User: The target is bacilysin biosynthesis protein BacA, from Gammaproteobacteria.

Target sequence: MHLNDSYECARENIKDEKGLLIVANAYPNINEFYMDTKLKLLATFFYDTPLYGLVANKTLPDRPLYIASHPAPIPLIEELLPAGISVERIVKMSSTSAAAHAVAIGEVDIALTTEVAARIHNLDFVSPTRPIHMLWSVFASHIR

Starting minibinder: DEITEVDVEVTDDPDDVTITFRLRADGERVVVTVTIPPDELDELIENHAFWVDVDGPTPTIFR

In silico complex, binder last:
């Protein structure tokens, strides 16, 4: 399994190899795969993300809070944040694991992260948790 | 066109996600299985895409 940082890396694999490209349909540039003449959509499946929630390392202070999050799930913060809590700043992180780490070392007050990252960093959820229900597409290499 | 008739089955175990692809490559039936640990699933979701090699009749699976 090749983990790709970009479409360009995935496309280079397709050009010379026989294989499948599996894509989460929330991918902002998914149209590039639909339009790629070297790919053919052959299947889809549903698979939920891990549970997301807000974690903290300590009792929350009585002041506006710093919240770390990867950019993509930021909209969930408003849904999950307990009533009466003020936000000073949302600190954008490169990953949900980096957000959890930032809480674990005291750089921020709360992180939006997954149950997986929370377990790795030994953090407890202070909010309800929920998955993101996700559709995945399976494209096959088409010309080779 | 070398790959057709793709069917996908996802199986959750407590520790891993297993995705089974049943397909036809160059006229032959092939089964490819990918096992994803929970910590790699976070990374896959944030990266949005991954590739699976399919070589008949002995497909390779890689990370």
């Amino acid at each position: 399994m090749h983990l790709n940082d970009s479409y360009e890396c995935a496309r280079e694999n397709i050009k010379d190899e026989k294989g499948l490209l599996i894509v989460a349909n929330a991918y902002p540039n998914i149209n590039e795969f639909y339009m790629d003449t070297k790919l053919k959509l052959l299947a889809t499946f549903f698979y939920d993300t891990p549970l997301y929630g807000l974690v903290a390392n300590k009792t929350l202070p009585d002041r506006p809070l710093y919240i770390a999050s990867h950019p993509a799930p930021i909209p969930l913060i408003e849904e999950l944040l307990p009533a009466g809590i003020s936000v000073e700043r949302i600190v954008k992180m490169s990953s949900t694991s980096a957000a959890a780490h930032a809480v674990a070392i005291g750089e921020v007050d709360i992180a939006l992260t997954t149950e997986v990252a929370a377990r790795i960093h030994n953090l407890d959820f202070v909010s309800p948790t929920r998955p993101i229900h996700m559709l995945w597409s399976v494209f096959a290499s088409h010309i080779r | 066109d070398e790959i057709t008739e793709v069917d996908v089955e996802v199986t959750d175990d407590p520790d891993d996600v297993t995705i089974t692809f049943r397909l036809r490559a160059d006229g032959e039936r092939v089964v490819v299985t990918v096992t994803i640990p929970p910590d790699e699933l976070d990374e896959l979701i944030e990266n949005h895409a991954f590739w699976v090699d399919v070589d008949g009749p002995t497909p390779t699976i890689f990370r």

Model: Every structure here, and every gain, loss or tie in binding, is computed rather than measured.

User: The first mutant is W51->F. In the binder's fourth strand, W51 lies against target N13, I14, E17 and G19 through L21. Is predicted binding increased, decreased or unchanged?

Model: Essentially unchanged, so the starting sequence remains the working design. Phenylalanine keeps target I14, G19 and L20, suggesting that a smaller aromatic ring covers enough of this patch.

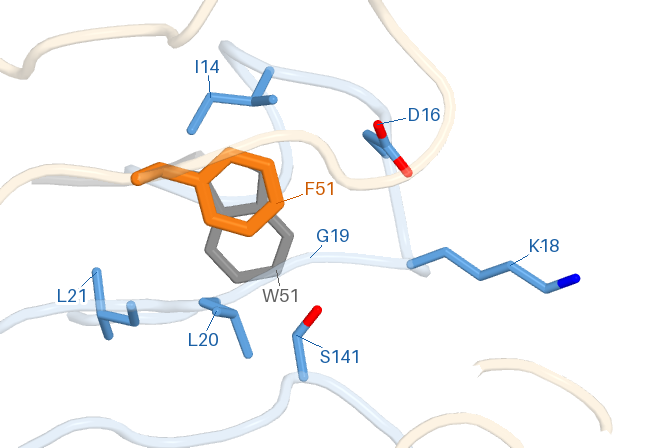
W51->F near target I14, G19 and L20, with the old side chain gray, the new one orange and target residues blue. In every panel, a dashed line is a polar contact in that particular model; the text goes by what most predictions agree on, which may be fewer bonds.

User: Take V8->F with F62->L. V8, in the first strand, touches target F45; F62, in the fifth, has no steady contact. Is this predicted to be a better or a worse binder?

Model: A far worse one. F8 still meets target F45, and L62 grazes target N4, but binder V6 loses target A43. The larger ring may crowd the site, though this pair cannot establish that.

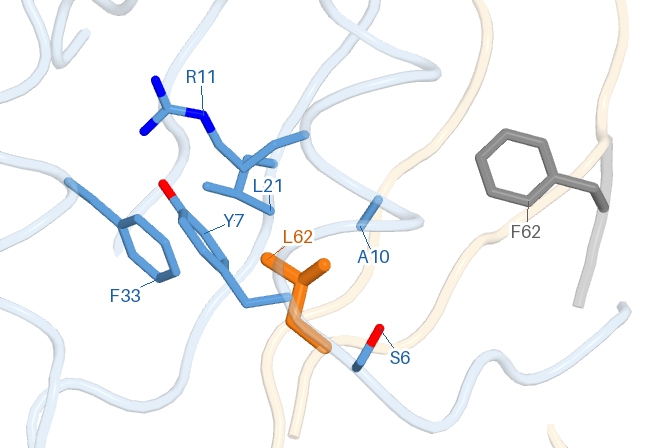
F62->L near target Y7 and A10, with the old binder overlaid on the new pose.

User: Consider D39->N with V52->E. Helix residue D39 brushes target V116 and I120. V52 hydrogen-bonds backbone to backbone with target L20 and touches I22. Is the mutant predicted to bind more strongly than the working design?

Model: No, more weakly. N39 still brushes target V116, but E52 has no steady contact. A charge probably suits this hydrophobic stretch poorly, although the edits are not separated.

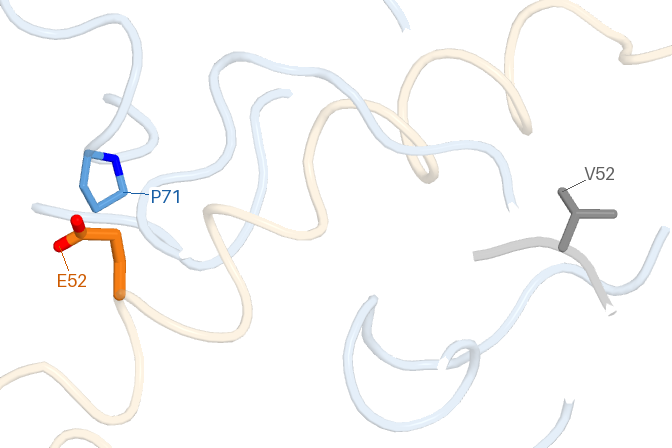
V52->E near target P71, with the old binder overlaid on the new pose.

User: Loop residue I3 rests against target K18, G19, L20 and A140. Does I3->T enhance predicted binding?

Model: No, it reduces it. Threonine retains only target A140, probably because it is shorter and more polar than isoleucine.

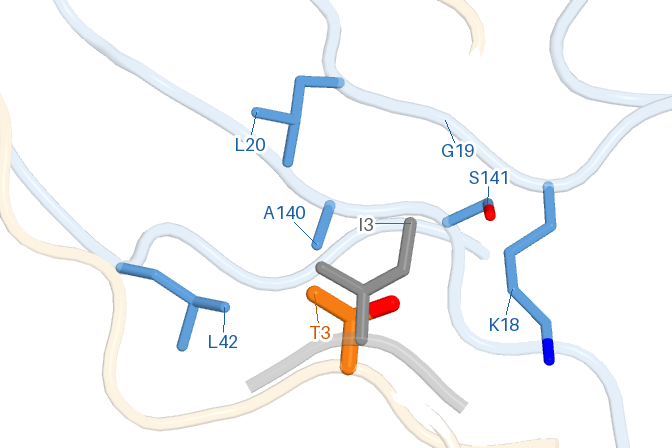
I3->T beside target K18, G19, L20 and A140.

User: Helix residue L41 touches target Y47 and P50, while F62 has no settled partner. True or false: L41->V with F62->Y is predicted to outperform the working design.

Model: False, they roughly tie. V41 only skims target P50, while Y62 reaches target S6 and A10. The loss and gain may cancel, or both may matter little.

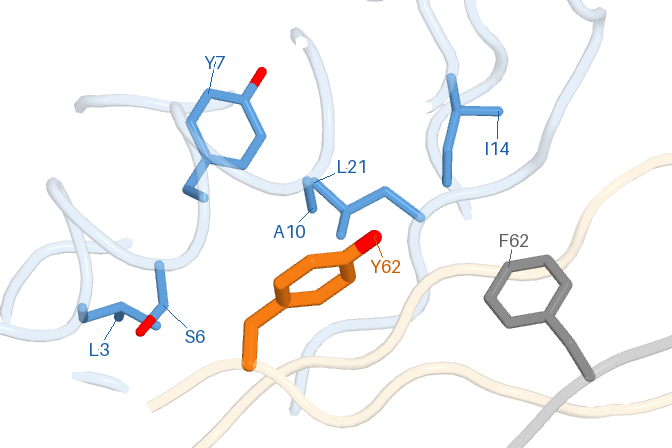
F62->Y near target S6 and A10, with the old binder overlaid on the new pose.

User: Classify the predicted effect of F62->L alone, at that same unengaged position: increased, decreased or unchanged binding?

Model: About unchanged. Leucine finds no steady partner either. This points to V8->F as the likely cause of the earlier large drop.

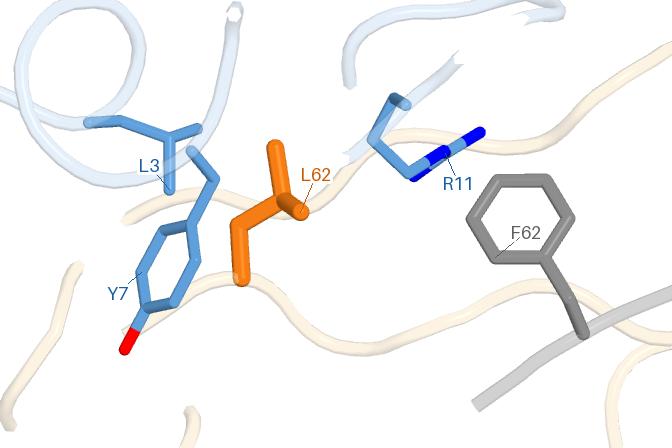
F62->L near target L3, Y7 and R11, with the old binder overlaid on the new pose.

User: Loop residue H48 makes a backbone hydrogen bond with target A24 and touches Y27. A49, starting the fourth strand, grazes target L21 through V23. Do H48->G and A49->L make a better or a worse binder in the predictions?

Model: A better one, which becomes the working design. G48 keeps the backbone bond, and L49 nestles among target Y7, V23, Y27 and F33. Leucine plausibly fills hydrophobic space that alanine leaves empty, and glycine may ease the turn, but their shares are unknown.

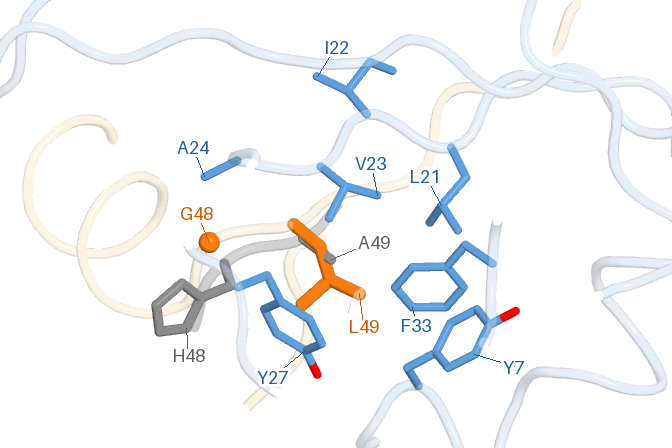
H48->G and A49->L beside target Y7, V23, A24, Y27 and F33.

User: In this working design, F62 touches target A10 and I14. Is the F62->P mutant predicted to be stronger?

Model: No, about equivalent. Proline gives up those contacts, so they seem dispensable here.

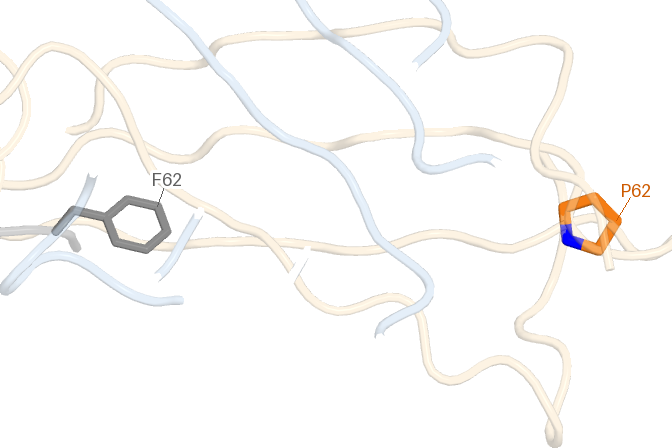
F62->P, with the old binder overlaid on the new pose and no target residue close enough to draw.

User: Terminal D1 touches target K18. F50, in the fourth strand, meets target I22 through both packing and a backbone hydrogen bond. Does D1->N with F50->L enhance predicted binding?

Model: No, it is much the same. Both new residues keep those interactions, suggesting that neither the terminal charge nor the ring is essential in this setting.

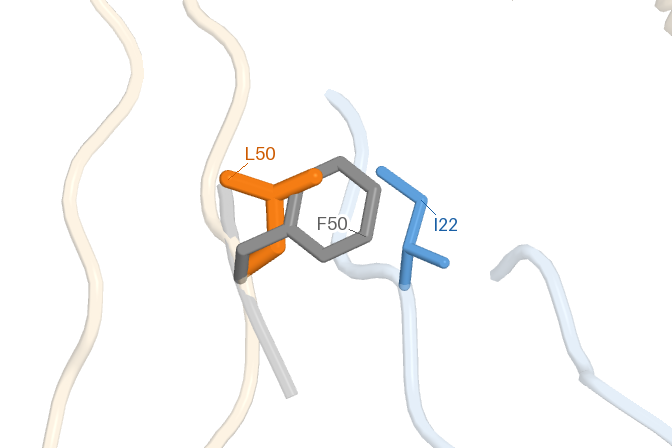
F50->L beside target I22.

User: Take D1->Q with D42->Y. D1 sits against target K18; helix residue D42 hydrogen-bonds to target T114 and touches V116. True or false: this mutant is expected to outperform the working design.

Model: False, it falls far short. Q1 only brushes target K18. Y42 lies against target P50 and T114 without the hydrogen bond, and binder G48 loses its bond to target A24. Since position 1 tolerates asparagine, the bulky tyrosine is the likelier cause.

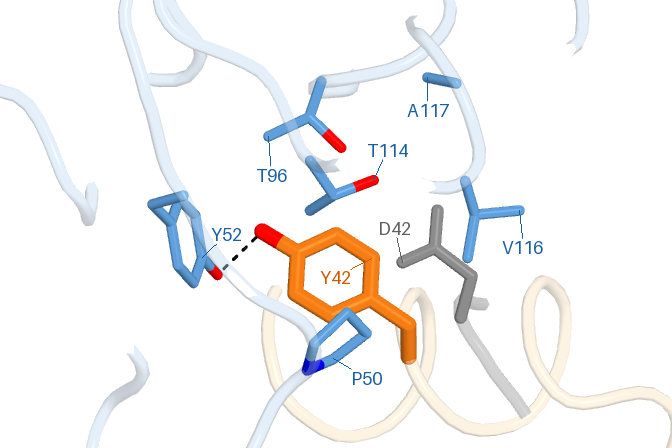
D42->Y near target P50, T114 and V116.

User: Loop residue D26 forms a salt bridge with target K18, and V52 pairs with target L20 and touches I22. With D26->E and V52->P, is predicted binding increased, decreased or unchanged?

Model: Greatly decreased. E26 keeps the salt bridge, but P52 loses the pairing and merely skims target E17 through G19. Proline has no backbone NH to donate, so it probably disrupts the strand pairing.

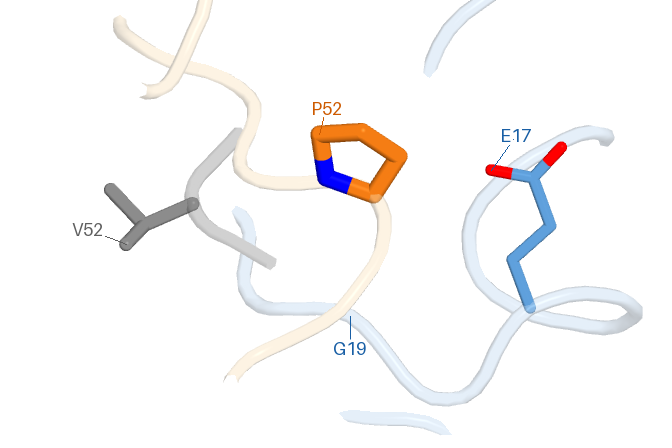
V52->P near target E17 and G19, with the old binder overlaid on the new pose.

User: First-strand T4 grazes target L42. Loop residue V54 touches target K18 and bonds to its backbone. Is T4->A with V54->I predicted to be better or worse?

Model: Neither; it stays comparable. The contacts persist, as seems reasonable for a peripheral trim and a conservative hydrophobic swap.

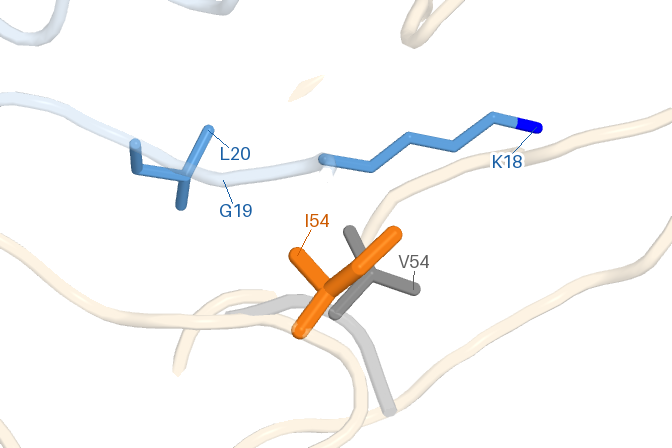
V54->I beside target K18, G19 and L20.

User: E46, at the helix's end, touches target S95 and hydrogen-bonds to the side chain and backbone of target T96. Is E46->D predicted to bind more strongly?

Model: Yes, and it joins the working design. Aspartate keeps those bonds and also meets target H70. Its shorter side chain may draw the helix closer and lose less flexibility on binding.

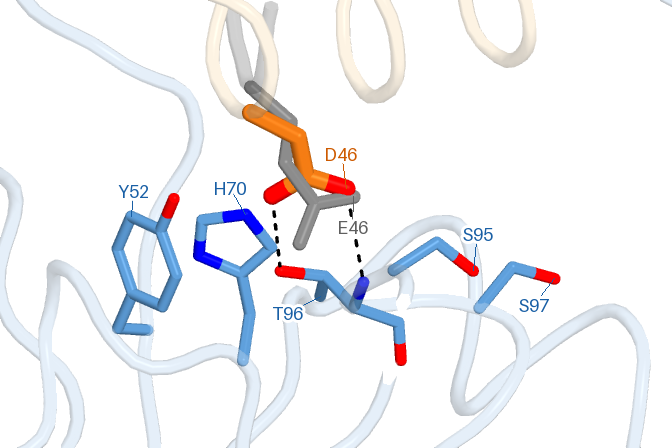
E46->D beside target H70, S95 and T96.

User: In the helix, E40 has no steady contact, while D42 bonds to target T114 and touches V116. Does E40->L with D42->L enhance predicted binding?

Model: No, it reduces it. L40 reaches target M1, and L42 meets target V116 and A117, but the T114 bond disappears. Tyrosine loses it too, suggesting that hydrophobic contact is a poor substitute, though neither replacement appears alone.

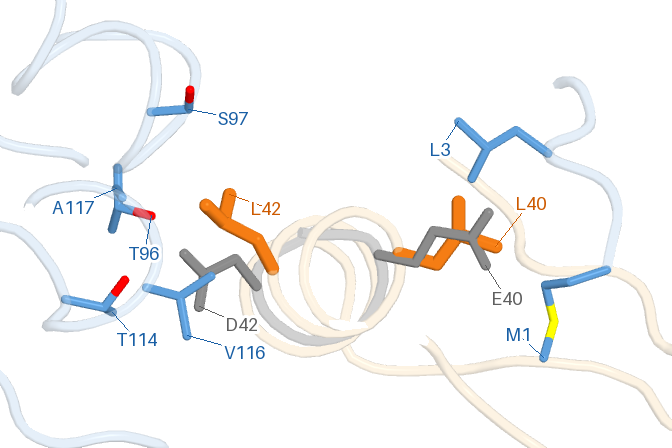
D42->L and E40->L near target M1, T114, V116 and A117.

User: Second-strand F21 lies against target L20, I22 and V138; helix residue E43 now has no lasting contact. True or false: F21->T with E43->D is predicted to outperform the working design.

Model: False, it does far worse. T21 keeps only target L20, D43 remains unengaged, and binder I3 loses target K18, G19 and A140. Removing the ring probably leaves a hydrophobic gap, although the edits come together.

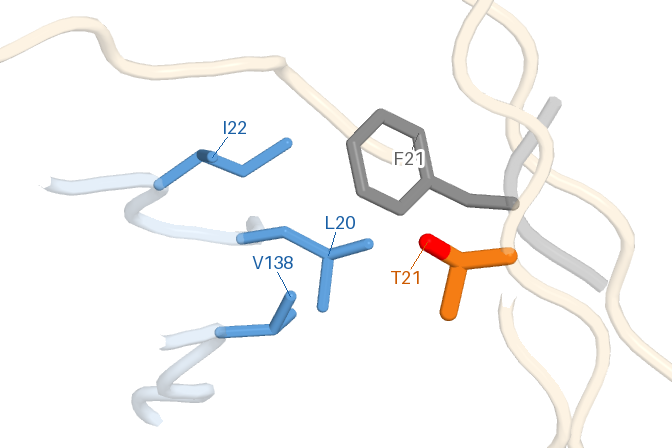
F21->T beside target L20, I22 and V138.

User: L49 sits among target Y7, L21, V23, Y27 and F33, while F62 touches target A10. Classify predicted binding with L49->R and F62->Y: increased, decreased or unchanged?

Model: Increased, and both edits enter the working design. R49 keeps leucine's partners, adding a salt bridge to target E8 and a hydrogen bond to Y27. Y62 meets target N4, S6 and A10. Arginine's long stem seems to serve the hydrophobic patch while its tip reaches polar groups, but tyrosine may share the credit.

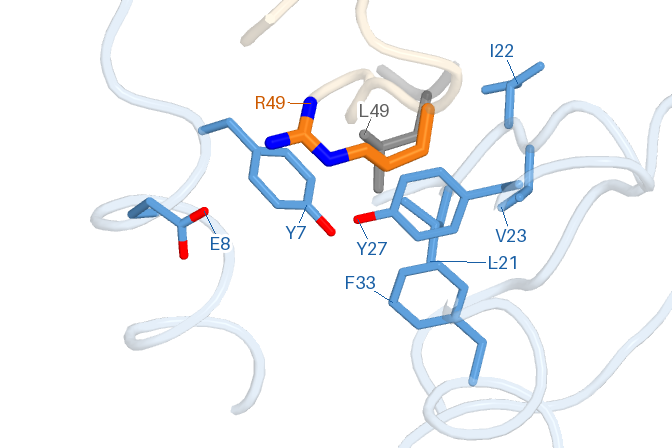
L49->R among target Y7, E8, V23, Y27 and F33.

User: L41 touches target P50, and F50 pairs with and rests against target I22. Is L41->I with F50->L predicted to give a better or a worse binder?

Model: A worse one. Both keep their contacts, but binder G48 loses its bond to target A24, and binder W51 loses target A10. Earlier mutants containing F50->L or L41->V are predicted ties, so the cause is unclear.

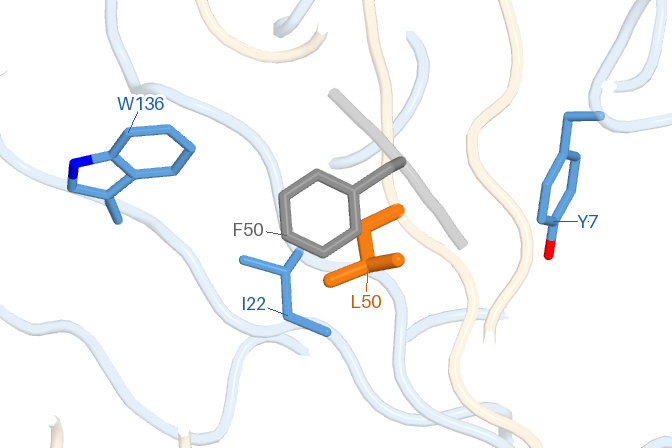
F50->L near target Y7, I22 and W136.

User: Which design is best overall?

Model: The one carrying E46->D, H48->G, A49->R and F62->Y. It is predicted to bind far better than the start, with a confidently modelled interface.

Final sequence: DEITEVDVEVTDDPDDVTITFRLRADGERVVVTVTIPPDELDELIDNGRFWVDVDGPTPTIYR

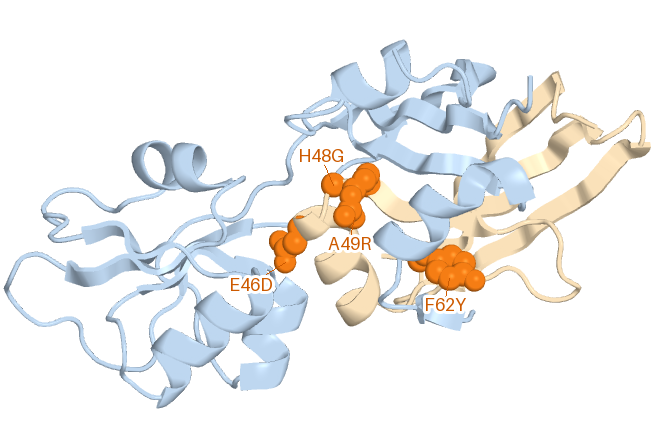
The final complex, with the target pale blue, the binder pale orange and the side chains that differ from the start as orange spheres.

User: What does this target want from a binder?

Model: The predictions favor backbone pairing of binder G48, F50, V52 and V54 with target A24, I22, L20 and K18. Within that stretch, they favor an aromatic residue at 51, valine at 52, and a long side chain at 49 that covers target Y7, V23, Y27 and F33, with arginine also reaching E8.

Hydrophobic support comes from binder F21 against target L20, I22 and V138, compact V8 against target F45, and I3 beside target A140. On the helix, short acidic side chains are favored: binder D42 for target T114, and binder D46 for target T96. Binder position 62 tolerates varied side chains.

The predictions argue against threonine at binder position 3 and, with less certainty because those edits come in pairs, against a large ring at 8, a small polar residue at 21, leucine or tyrosine at 42, and glutamate or proline at 52.